# Substitutions in an antibody against dihydroneopterin aldolase

The target was dihydroneopterin aldolase from Azospirillaceae.

Target sequence (its residues carry no prefix): MNDQNLRILIKQVAVDLPLGVPPAATPCLFSLTLETDITGPFLGDTDDLHITIDYSRIVRHILQVLPGQGPFADAATVAEAVLVYVTAFDERITGQHLWMQAGHLELERNWRRGT

Starting Fv (heavy chain H: and light chain L:, each numbered sequentially): VH: QVQLVQSGAEVKKPGSSVKVSCKASGGTSNSRLTSWVRQAPGQGLEWMGWINTVRGYANYAQKFQGRVIITADESSNTAYMELNSLKSEDTAVYYCAKGPGDKDSSGLYDSLPYFDIWGQGTMVTVSS VL: DIVLTQTPLSLPVSLGDQASISCRSSQSLLHSDGNNYLHWYLQKPGQSPKLLIYKASNRASGVPDRFSGSGSGTDFTLKISRVEAEDLGVYFCSQSDDYTSVTFGAGTKLELK

Modelled complex:
């Protein structure tokens, strides 16, 4: 049971990305699970229920910044770009699971801090 | 070999909706996408969209965006296509279809994008 | 969307003839993996379409070797070396971009003279 550590779920972020050779606007869907070392039950009073990791910035990055980093040669290149960004976003993120769909391709990636 | 079995023919009035089912049975497929394709009488084939039946994510052809809803129930191996605001030009045979699939050791799934398995078709007639 | 133009739309034949059907794409279907994502289907009257050729030149399981596909980029051809009665019906080419959409040609009706 991980009720001591905060887990953040980011689901179904949809964006068209320029993928392939030649590049074509491709519907992509992202879901991320972020493992953190933030202790939810030990934060003190109820005002500490606000999450200090601003994951809305991660969502905005995928929607607004990631398309301009293209064109991307393939789905794996997109996944790597997202993993690199999230890994650097906040030191308190200790792991992530990325799922993405890009057209008919689907992939998952896992990352843990210290690997 | 996977079989796709569709629900029976339907007669509908303009302005109503139809929901066609497509059950996969009789084997396994590494393909996680199910597509819907329609064919008006005497006409060619028209792709409507696909769904990832494991994740519930659907992608639609532009022509049908806003009128079609594709869903899936993984526990029953059934995909559904619902078309709203029916018009007489929606009279067609509606097919579900799947291709073969690959999965590699790195967690990449490729639902290969050609259809070697087709349902028997469901005739939908829209008339007043 | 990628437009597929089939010619001819009707192809009258005698049994035993060689038949040739063309499909032209509005843009290249050759992908970086070296494959052309162009496929051929046959639909007999009252039946669902059946896959004949995938990725331009590969015969699907159970398809006789009198069927062959060729072409690359924008121009593709399906050939039947000797037409048999079971080959009559409507032939569709189809493209499937890895990341965009699926489209079909208008079809070519193979029919007896």
């Amino acid at each position: 049971m991980n009720d001591q550590n905060l887990r953040i779920l980011i689901k179904q972020v949809a964006v068209d990305l320029p993928l392939g050779v030649p590049p074509a606007a491709t519907p992509c869907l992202f879901s991320l699970t972020l493992e953190t070392d933030i202790t939810g039950p030990f934060l003190g009073d109820t005002d500490d229920l606000h999450i200090t990791i601003d994951y809305s910035r991660i969502v905005r990055h995928i929607l607004q910044v990631l398309p301009g980093q293209g064109p991307f040669a393939d789905a794996a290149t997109v996944a790597e770009a997202v993993l690199v960004y999230v890994t650097a976003f906040d030191e308190r993120i200790t792991g992530q699971h990325l799922w993405m769909q890009a057209g008919h391709l689907e992939l998952e990636r896992n990352w843990r801090r210290g690997t | 070999q996977v079989q796709l079995v569709q629900s029976g023919a339907e007669v509908k009035k303009p302005g109503s909706s139809v929901k066609v089912s497509c059950k996969a049975s009789g084997g396994t497929s590494n393909s996680r996408l199910t597509s819907w394709v329609r064919q008006a009488p005497g006409q060619g084939l028209e792709w409507m969209g696909w769904i990832n039946t494991v994740r519930g994510y659907a992608n639609y052809a532009q022509k049908f965006q806003g009128r079609v809803i594709i869903t899936a129930d993984e526990s029953s191996n059934t995909a559904y296509m619902e078309l709203n605001s029916l018009k007489s030009e929606d009279t067609a045979v509606y097919y579900c279809a799947k291709g073969p699939g690959d999965k590699d050791s790195s967690g990449l799934y490729d639902s290969l994008p050609y259809f070697d398995i087709w349902g028997q078709g469901t005739m939908v007639t829209v008339s007043s | 969307d990628i437009v597929l133009t089939q010619t001819p739309l009707s192809l009258p034949v005698s049994l035993g003839d060689q038949a040739s059907i063309s499909c032209r794409s509005s843009q290249s279907l050759l992908h970086s993996d070296g494959n052309n994502y162009l496929h051929w289907y046959l639909q007999k009257p009252g039946q669902s379409p059946k896959l004949l050729i995938y990725k331009a030149s590969n015969r699907a399981s159970g398809v006789p070797d009198r069927f062959s596909g060729s072409g690359s980029g924008t121009d593709f051809t399906l050939k039947i070396s000797r037409v048999e009665a079971e080959d009559l019906g409507v032939y569709f080419c189809s493209q499937s971009d890895d990341y965009t959409s699926v489209t079909f040609g208008a079809g070519t009706k193979l029919e007896l003279k």

All structures and binding effects here were computed, and none has been tested experimentally.

## 1. H:Tyr57 and H:Ser111

The first mutant changed H:tyrosine 57 to methionine and H:serine 111 to isoleucine. The tyrosine, in CDR-H2, lay against target Leu29 and Gln101, while the CDR-H3 serine paired its backbone with His104.

The substitutions rendered the binder less potent in the prediction, so the starting design remained the current lead. No reliable pose emerged, and either the lost ring or the added branching could have been responsible.

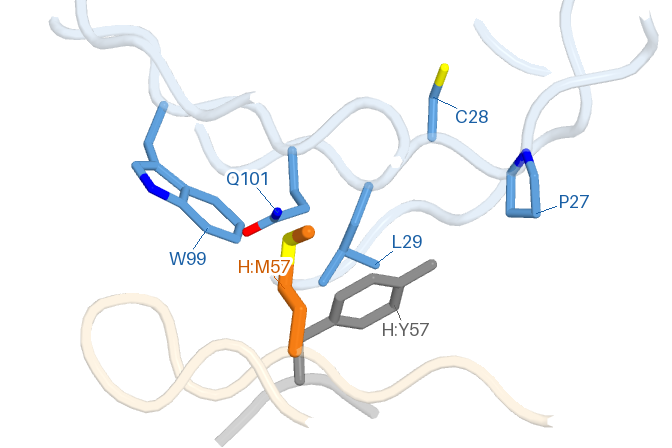
H:tyrosine 57 to methionine, overlaid on the earlier pose near Leu29 and Gln101, with the old side chain gray, the new one orange and the target blue. Throughout, dashed lines are the polar contacts of just the one model drawn; some don't hold up in repeat predictions, and the text doesn't count them.

## 2. H:Asn59 and L:Tyr99

Here H:asparagine 59 to lysine accompanied L:tyrosine 99 to isoleucine. The asparagine grazed Pro27, and the CDR-L3 tyrosine rested on Thr26 and Leu105.

This variant was predicted to bind worse and could not be placed with confidence. Isoleucine may have lacked the ring's reach, though the lysine could also have contributed.

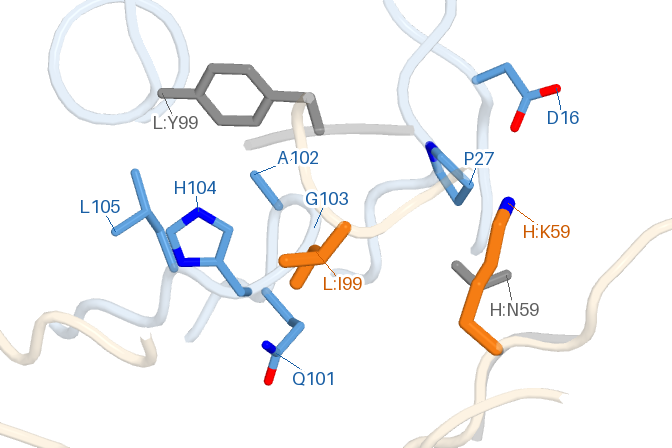
L:tyrosine 99 to isoleucine and H:asparagine 59 to lysine, overlaid on the earlier pose near Pro27 and Leu105.

## 3. H:Leu33

A single substitution took H:leucine 33 to tyrosine. In CDR-H1, the leucine sat against target His104.

In sum, this was a predicted setback. The binding mode became uncertain, perhaps because a large, hydroxyl-bearing ring did not fit beside the histidine.

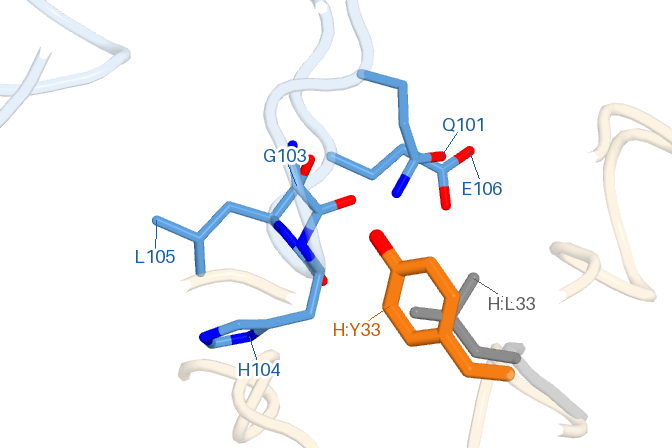
H:leucine 33 to tyrosine, overlaid on the earlier pose near His104.

## 4. H:Arg55 and L:Thr100

This mutant combined H:arginine 55 to glycine with L:threonine 100 to glutamate. The arginine lay on Trp99 and formed a salt bridge with Glu108; the threonine only brushed Ala25.

Predicted affinity went down sharply, leaving no dependable pose. Glycine could supply neither packing nor charge, a plausible cause, although the glutamate's effect was not separable.

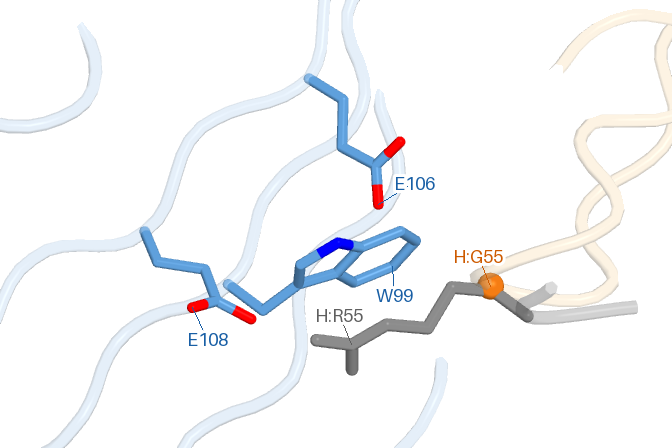
H:arginine 55 to glycine, overlaid on the earlier pose near Trp99 and Glu108.

## 5. H:Leu33 and H:Tyr109

Next came H:leucine 33 to phenylalanine and H:tyrosine 109 to proline. The leucine contacted His104, while the tyrosine met Glu106 through both packing and a main-chain hydrogen bond.

Should the binder carry both, its affinity was expected to fall steeply. The complex was poorly defined. Proline has no amide hydrogen and may have disrupted backbone pairing, while phenylalanine again brought a ring to H:33.

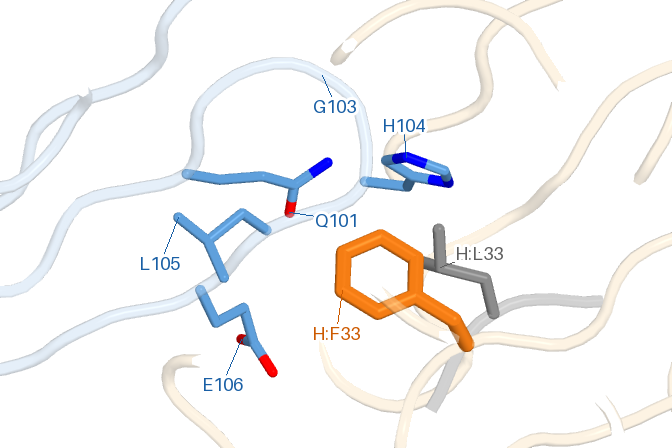
H:leucine 33 to phenylalanine, with Gly103, His104 and Glu106.

## 6. H:Tyr57

The change of H:tyrosine 57 to leucine, made alone, replaced the ring covering Leu29 and Gln101.

Computed affinity turned out lower, with no convincing placement. Hydrophobicity alone seemed insufficient on this strand surface, which may have needed tyrosine's flat face or its hydroxyl.

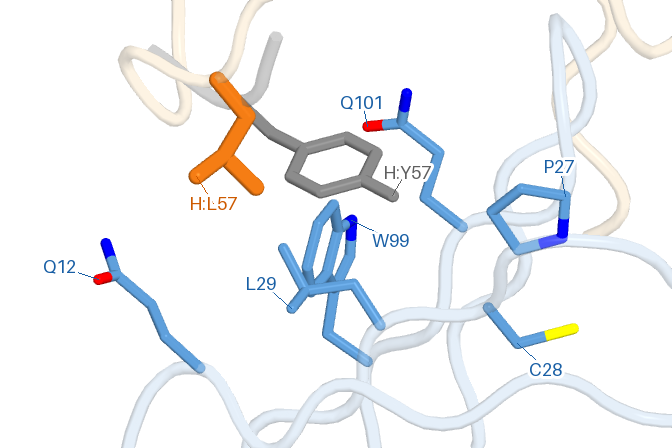
H:tyrosine 57 to leucine, with Leu29 and Gln101.

## 7. H:Tyr57 and H:Gly107

This mutant paired H:tyrosine 57 to phenylalanine with H:glycine 107 to phenylalanine. The tyrosine contacted Leu29 and Gln101, and the glycine skimmed the strand from Glu106 to Glu108.

The pair rendered the modelled binder far less potent, and its position was unresolved. A ring replacing glycine could have crowded the strand, but the missing hydroxyl at H:57 could not be excluded.

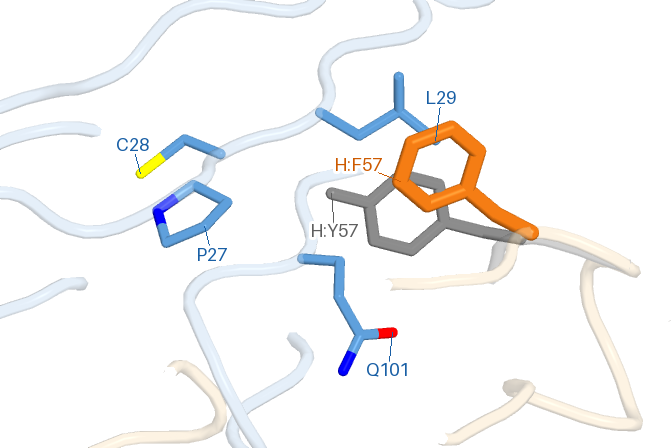
H:tyrosine 57 to phenylalanine, overlaid on the earlier pose near Leu29 and Gln101.

## 8. L:Val102

In CDR-L3, the substitution was L:valine 102 to proline. The valine had no persistent contact with the target.

This variant was predicted to bind much better and became the current lead. Proline also stayed off the target, but L:Asp98 now packed against Leu105, and L:Tyr99 reached Gly20 and Asp74. By restricting the backbone, proline probably held the loop in a more useful shape.

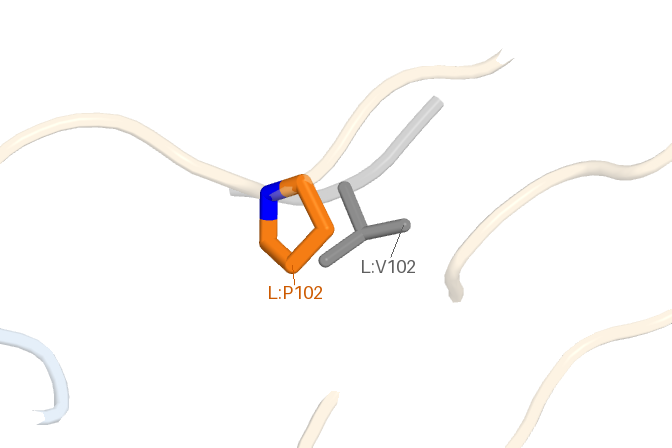
L:valine 102 to proline, with no target residue near enough to draw.

## 9. H:Arg32, H:Arg55 and L:Tyr99

Three substitutions came together: H:arginine 32 to tyrosine, H:arginine 55 to lysine and L:tyrosine 99 to isoleucine. In the current lead, H:Arg32 formed a salt bridge with Glu106, and H:Arg55 lay on Trp99. L:Tyr99 nestled among Leu19, Gly20, Thr26, Asp74 and Leu105, hydrogen bonding to Thr26 and the Ala75 backbone.

The predicted result was a major setback, without a trustworthy pose. Giving up both a charge pair and a well-embedded ring was probably costly, though no single change could be blamed.

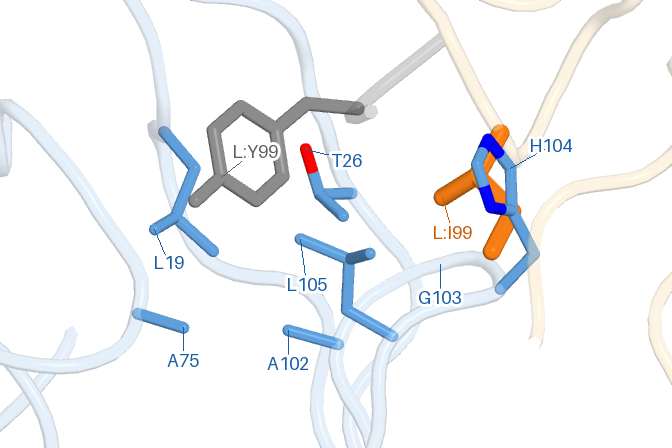
L:tyrosine 99 to isoleucine, overlaid on the earlier pose near Leu19, Thr26 and Leu105.

## 10. H:Asn59 and H:Tyr114

This mutant carried H:asparagine 59 to leucine and H:tyrosine 114 to glutamate. The asparagine by now rested on Pro27, whereas the CDR-H3 tyrosine had no lasting target contact.

Predicted affinity went up, and both were carried forward. Leucine kept the Pro27 contact, a reasonable nonpolar match, and glutamate remained off the target. The contacts did not reveal which mattered.

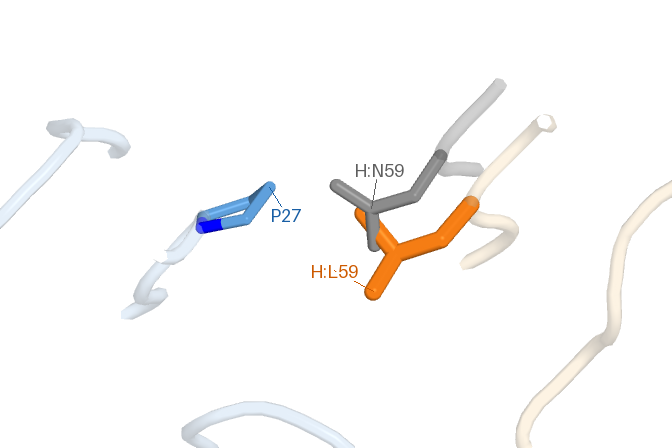
H:asparagine 59 to leucine, with Pro27.

## 11. H:Tyr109, L:Asp97 and L:Ser101

The substitutions were H:tyrosine 109 to arginine, L:aspartate 97 to glutamine and L:serine 101 to proline. The first two old residues hydrogen bonded through their backbones to Glu106 and His104, respectively; the serine made no stable contact.

With all three, affinity was expected to rise, and this mutant became the current lead. Both hydrogen bonds survived, and arginine added packing against Glu106. Its charge may have suited that acidic neighbor, though no salt bridge appeared. The proline, still clear of the target, may have stiffened CDR-L3, but credit could not be divided.

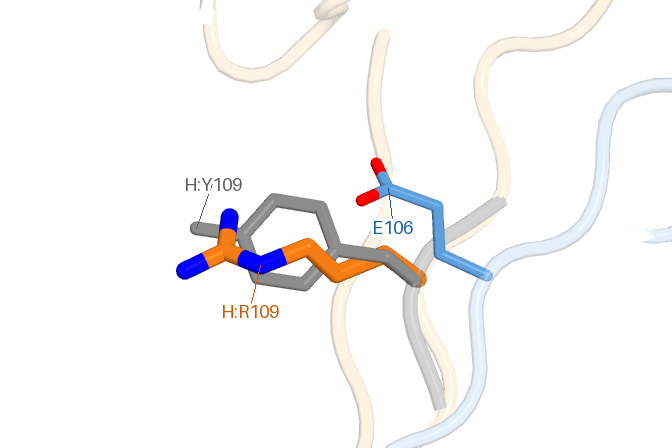
H:tyrosine 109 to arginine, with Glu106.

## 12. H:Arg32, H:Leu108 and H:Leu112

This mutant changed H:arginine 32 to serine, H:leucine 108 to methionine and H:leucine 112 to tryptophan. The arginine paired with Glu106, H:Leu108 spanned Leu105 and Leu107, and H:Leu112 just reached His104.

Modelled affinity turned out far lower. Serine offered Glu106 only a hydrogen bond, and methionine kept only Leu107. Tryptophan packed against His104, but L:Ser96 and L:Gln97 lost their backbone bonds to that histidine, and H:Tyr57 lost Gln101. The bulky indole may have unsettled the site, compounding the other losses.

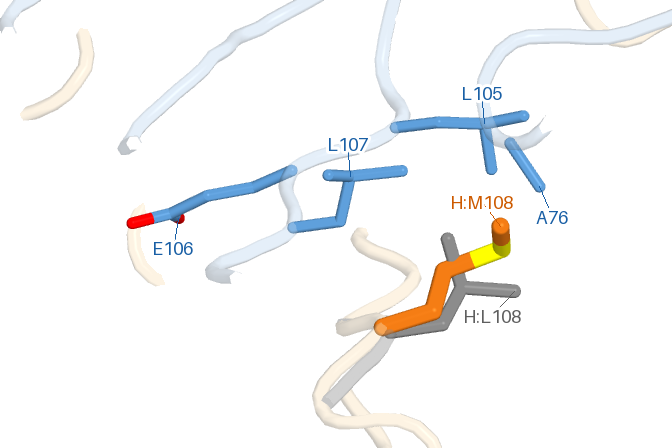
H:leucine 108 to methionine, with Leu105 and Leu107.

## 13. H:Arg32 and L:Ser96

Here H:arginine 32 to leucine joined L:serine 96 to alanine. The old residues provided a salt bridge to Glu106 and a backbone hydrogen bond to His104, respectively.

The changes rendered the binder less potent in the model. Both replacements merely grazed their partners. H:Arg55 picked up a salt bridge with Glu106, which apparently did not make up for the two lost polar interactions.

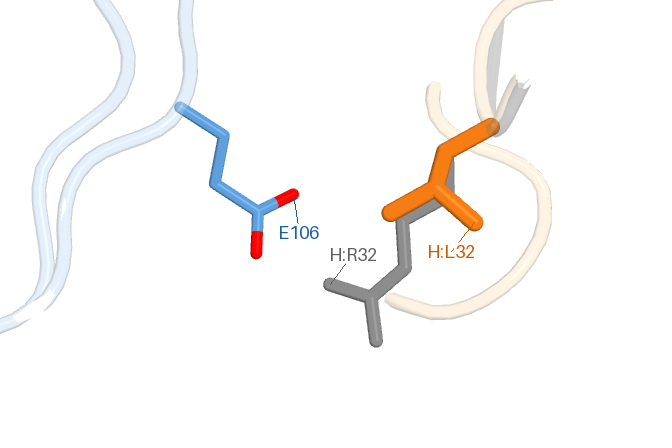
H:arginine 32 to leucine, with Glu106.

## 14. H:Leu59 and H:Asp102

This mutant returned H:leucine 59 to asparagine and changed H:aspartate 102 to tyrosine. The leucine lay against Pro27, and the CDR-H3 aspartate had no consistent target contact.

The variant was predicted to bind better and took over as the current lead. Asparagine touched Pro27 and Gln101 only lightly, and tyrosine found no steady partner, so the contacts left the gain unexplained. With mutants improving in both directions at H:59, leucine there looked dispensable.

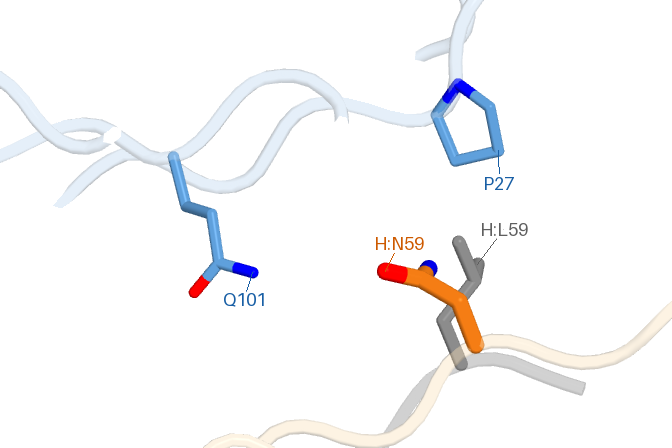
H:leucine 59 to asparagine, with Pro27 and Gln101.

## 15. H:Arg32, H:Asn52 and H:Ser111

The mutant combined H:arginine 32 to isoleucine, H:asparagine 52 to threonine and H:serine 111 to tyrosine. The arginine paired with Glu106, the asparagine hydrogen bonded to Gln101 and Glu106, and the serine's backbone bonded to that of His104.

Overall, the prediction was a severe setback. Isoleucine lost steady contact, threonine scarcely reached Gln101, and H:Arg109 stopped packing on Glu106. Tyrosine kept the backbone bond and both packed against and hydrogen bonded to Glu106, which also gained a salt bridge from H:Arg55. These new partners seemingly could not replace the original polar network.

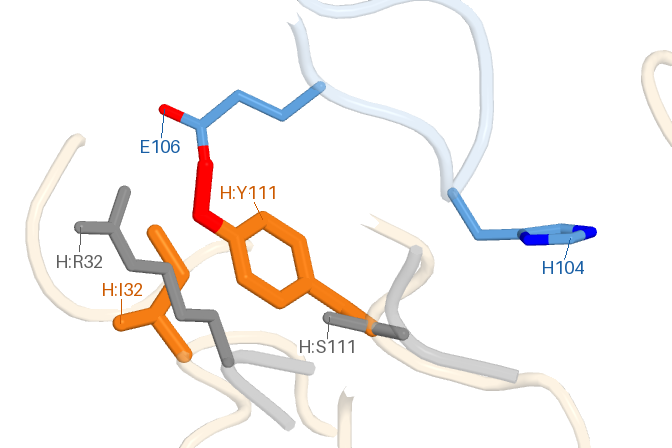
H:serine 111 to tyrosine and H:arginine 32 to isoleucine, with His104 and Glu106.

## 16. H:Leu108 and L:Tyr99

These substitutions were H:leucine 108 to isoleucine and L:tyrosine 99 to phenylalanine. The leucine covered Leu105 and Leu107, while the tyrosine packed broadly around Leu19, Ala102 and Leu105 and hydrogen bonded to Thr26 and Ala75.

Predicted affinity went down. Isoleucine lost Leu105, and phenylalanine retained most packing but neither hydrogen bond. L:Asp98 traded its Leu105 contact for a hydrogen bond to His104, while L:Gln97 lost its own. Both leucine's shape and tyrosine's hydroxyl may have mattered.

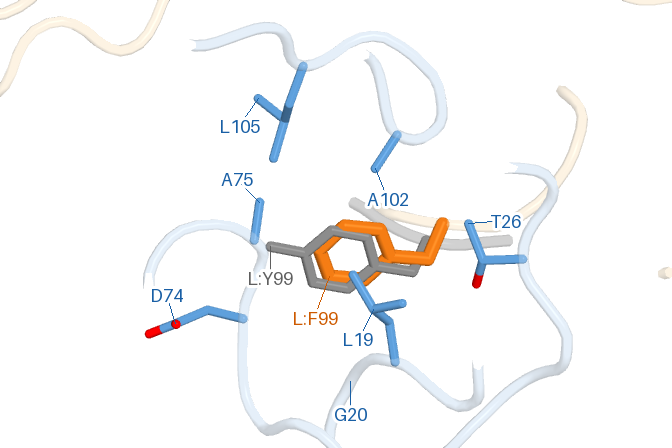
L:tyrosine 99 to phenylalanine, with Leu19, Thr26, Ala75 and Leu105.

## What the predictions favored

Mutant 14 was the best overall, with a confidently modelled interface and far better predicted binding than the start. It carried H:Tyr102, H:Arg109, H:Glu114, L:Gln97, L:Pro101 and L:Pro102.

Final sequence: VH: QVQLVQSGAEVKKPGSSVKVSCKASGGTSNSRLTSWVRQAPGQGLEWMGWINTVRGYANYAQKFQGRVIITADESSNTAYMELNSLKSEDTAVYYCAKGPGYKDSSGLRDSLPEFDIWGQGTMVTVSS VL: DIVLTQTPLSLPVSLGDQASISCRSSQSLLHSDGNNYLHWYLQKPGQSPKLLIYKASNRASGVPDRFSGSGSGTDFTLKISRVEAEDLGVYFCSQSQDYTPPTFGAGTKLELK

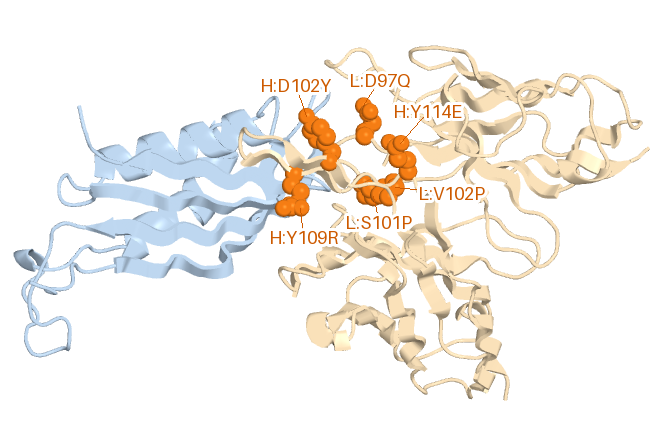
The final complex, with the target pale blue, the binder pale orange and side chains differing from the start as orange spheres.

The predictions favored a binder whose CDR-H3 backbone followed the target from His104 to Arg109, with compact H:Gly107 and H:Ser111, and with H:Leu108 covering both target leucines. Glu106 and Glu108 suited the positive charges of H:Arg32 and H:Arg55, supported by hydrogen bonds from H:Asn52. His104 was best enclosed by H:Leu33, H:Trp50 and H:Pro113, with hydrogen bonds from H:Asp110, L:Ser96 and L:Gln97. Tyrosine was preferred at H:57 and L:99, and the clearest single gain came from L:Pro102, which apparently shaped its loop without touching the target.

The models argued against a ring at H:33, proline at H:109, added bulk at H:107, H:111 or H:112, and replacing H:Arg32, H:Arg55 or either tyrosine, although most of those warnings came from combined substitutions.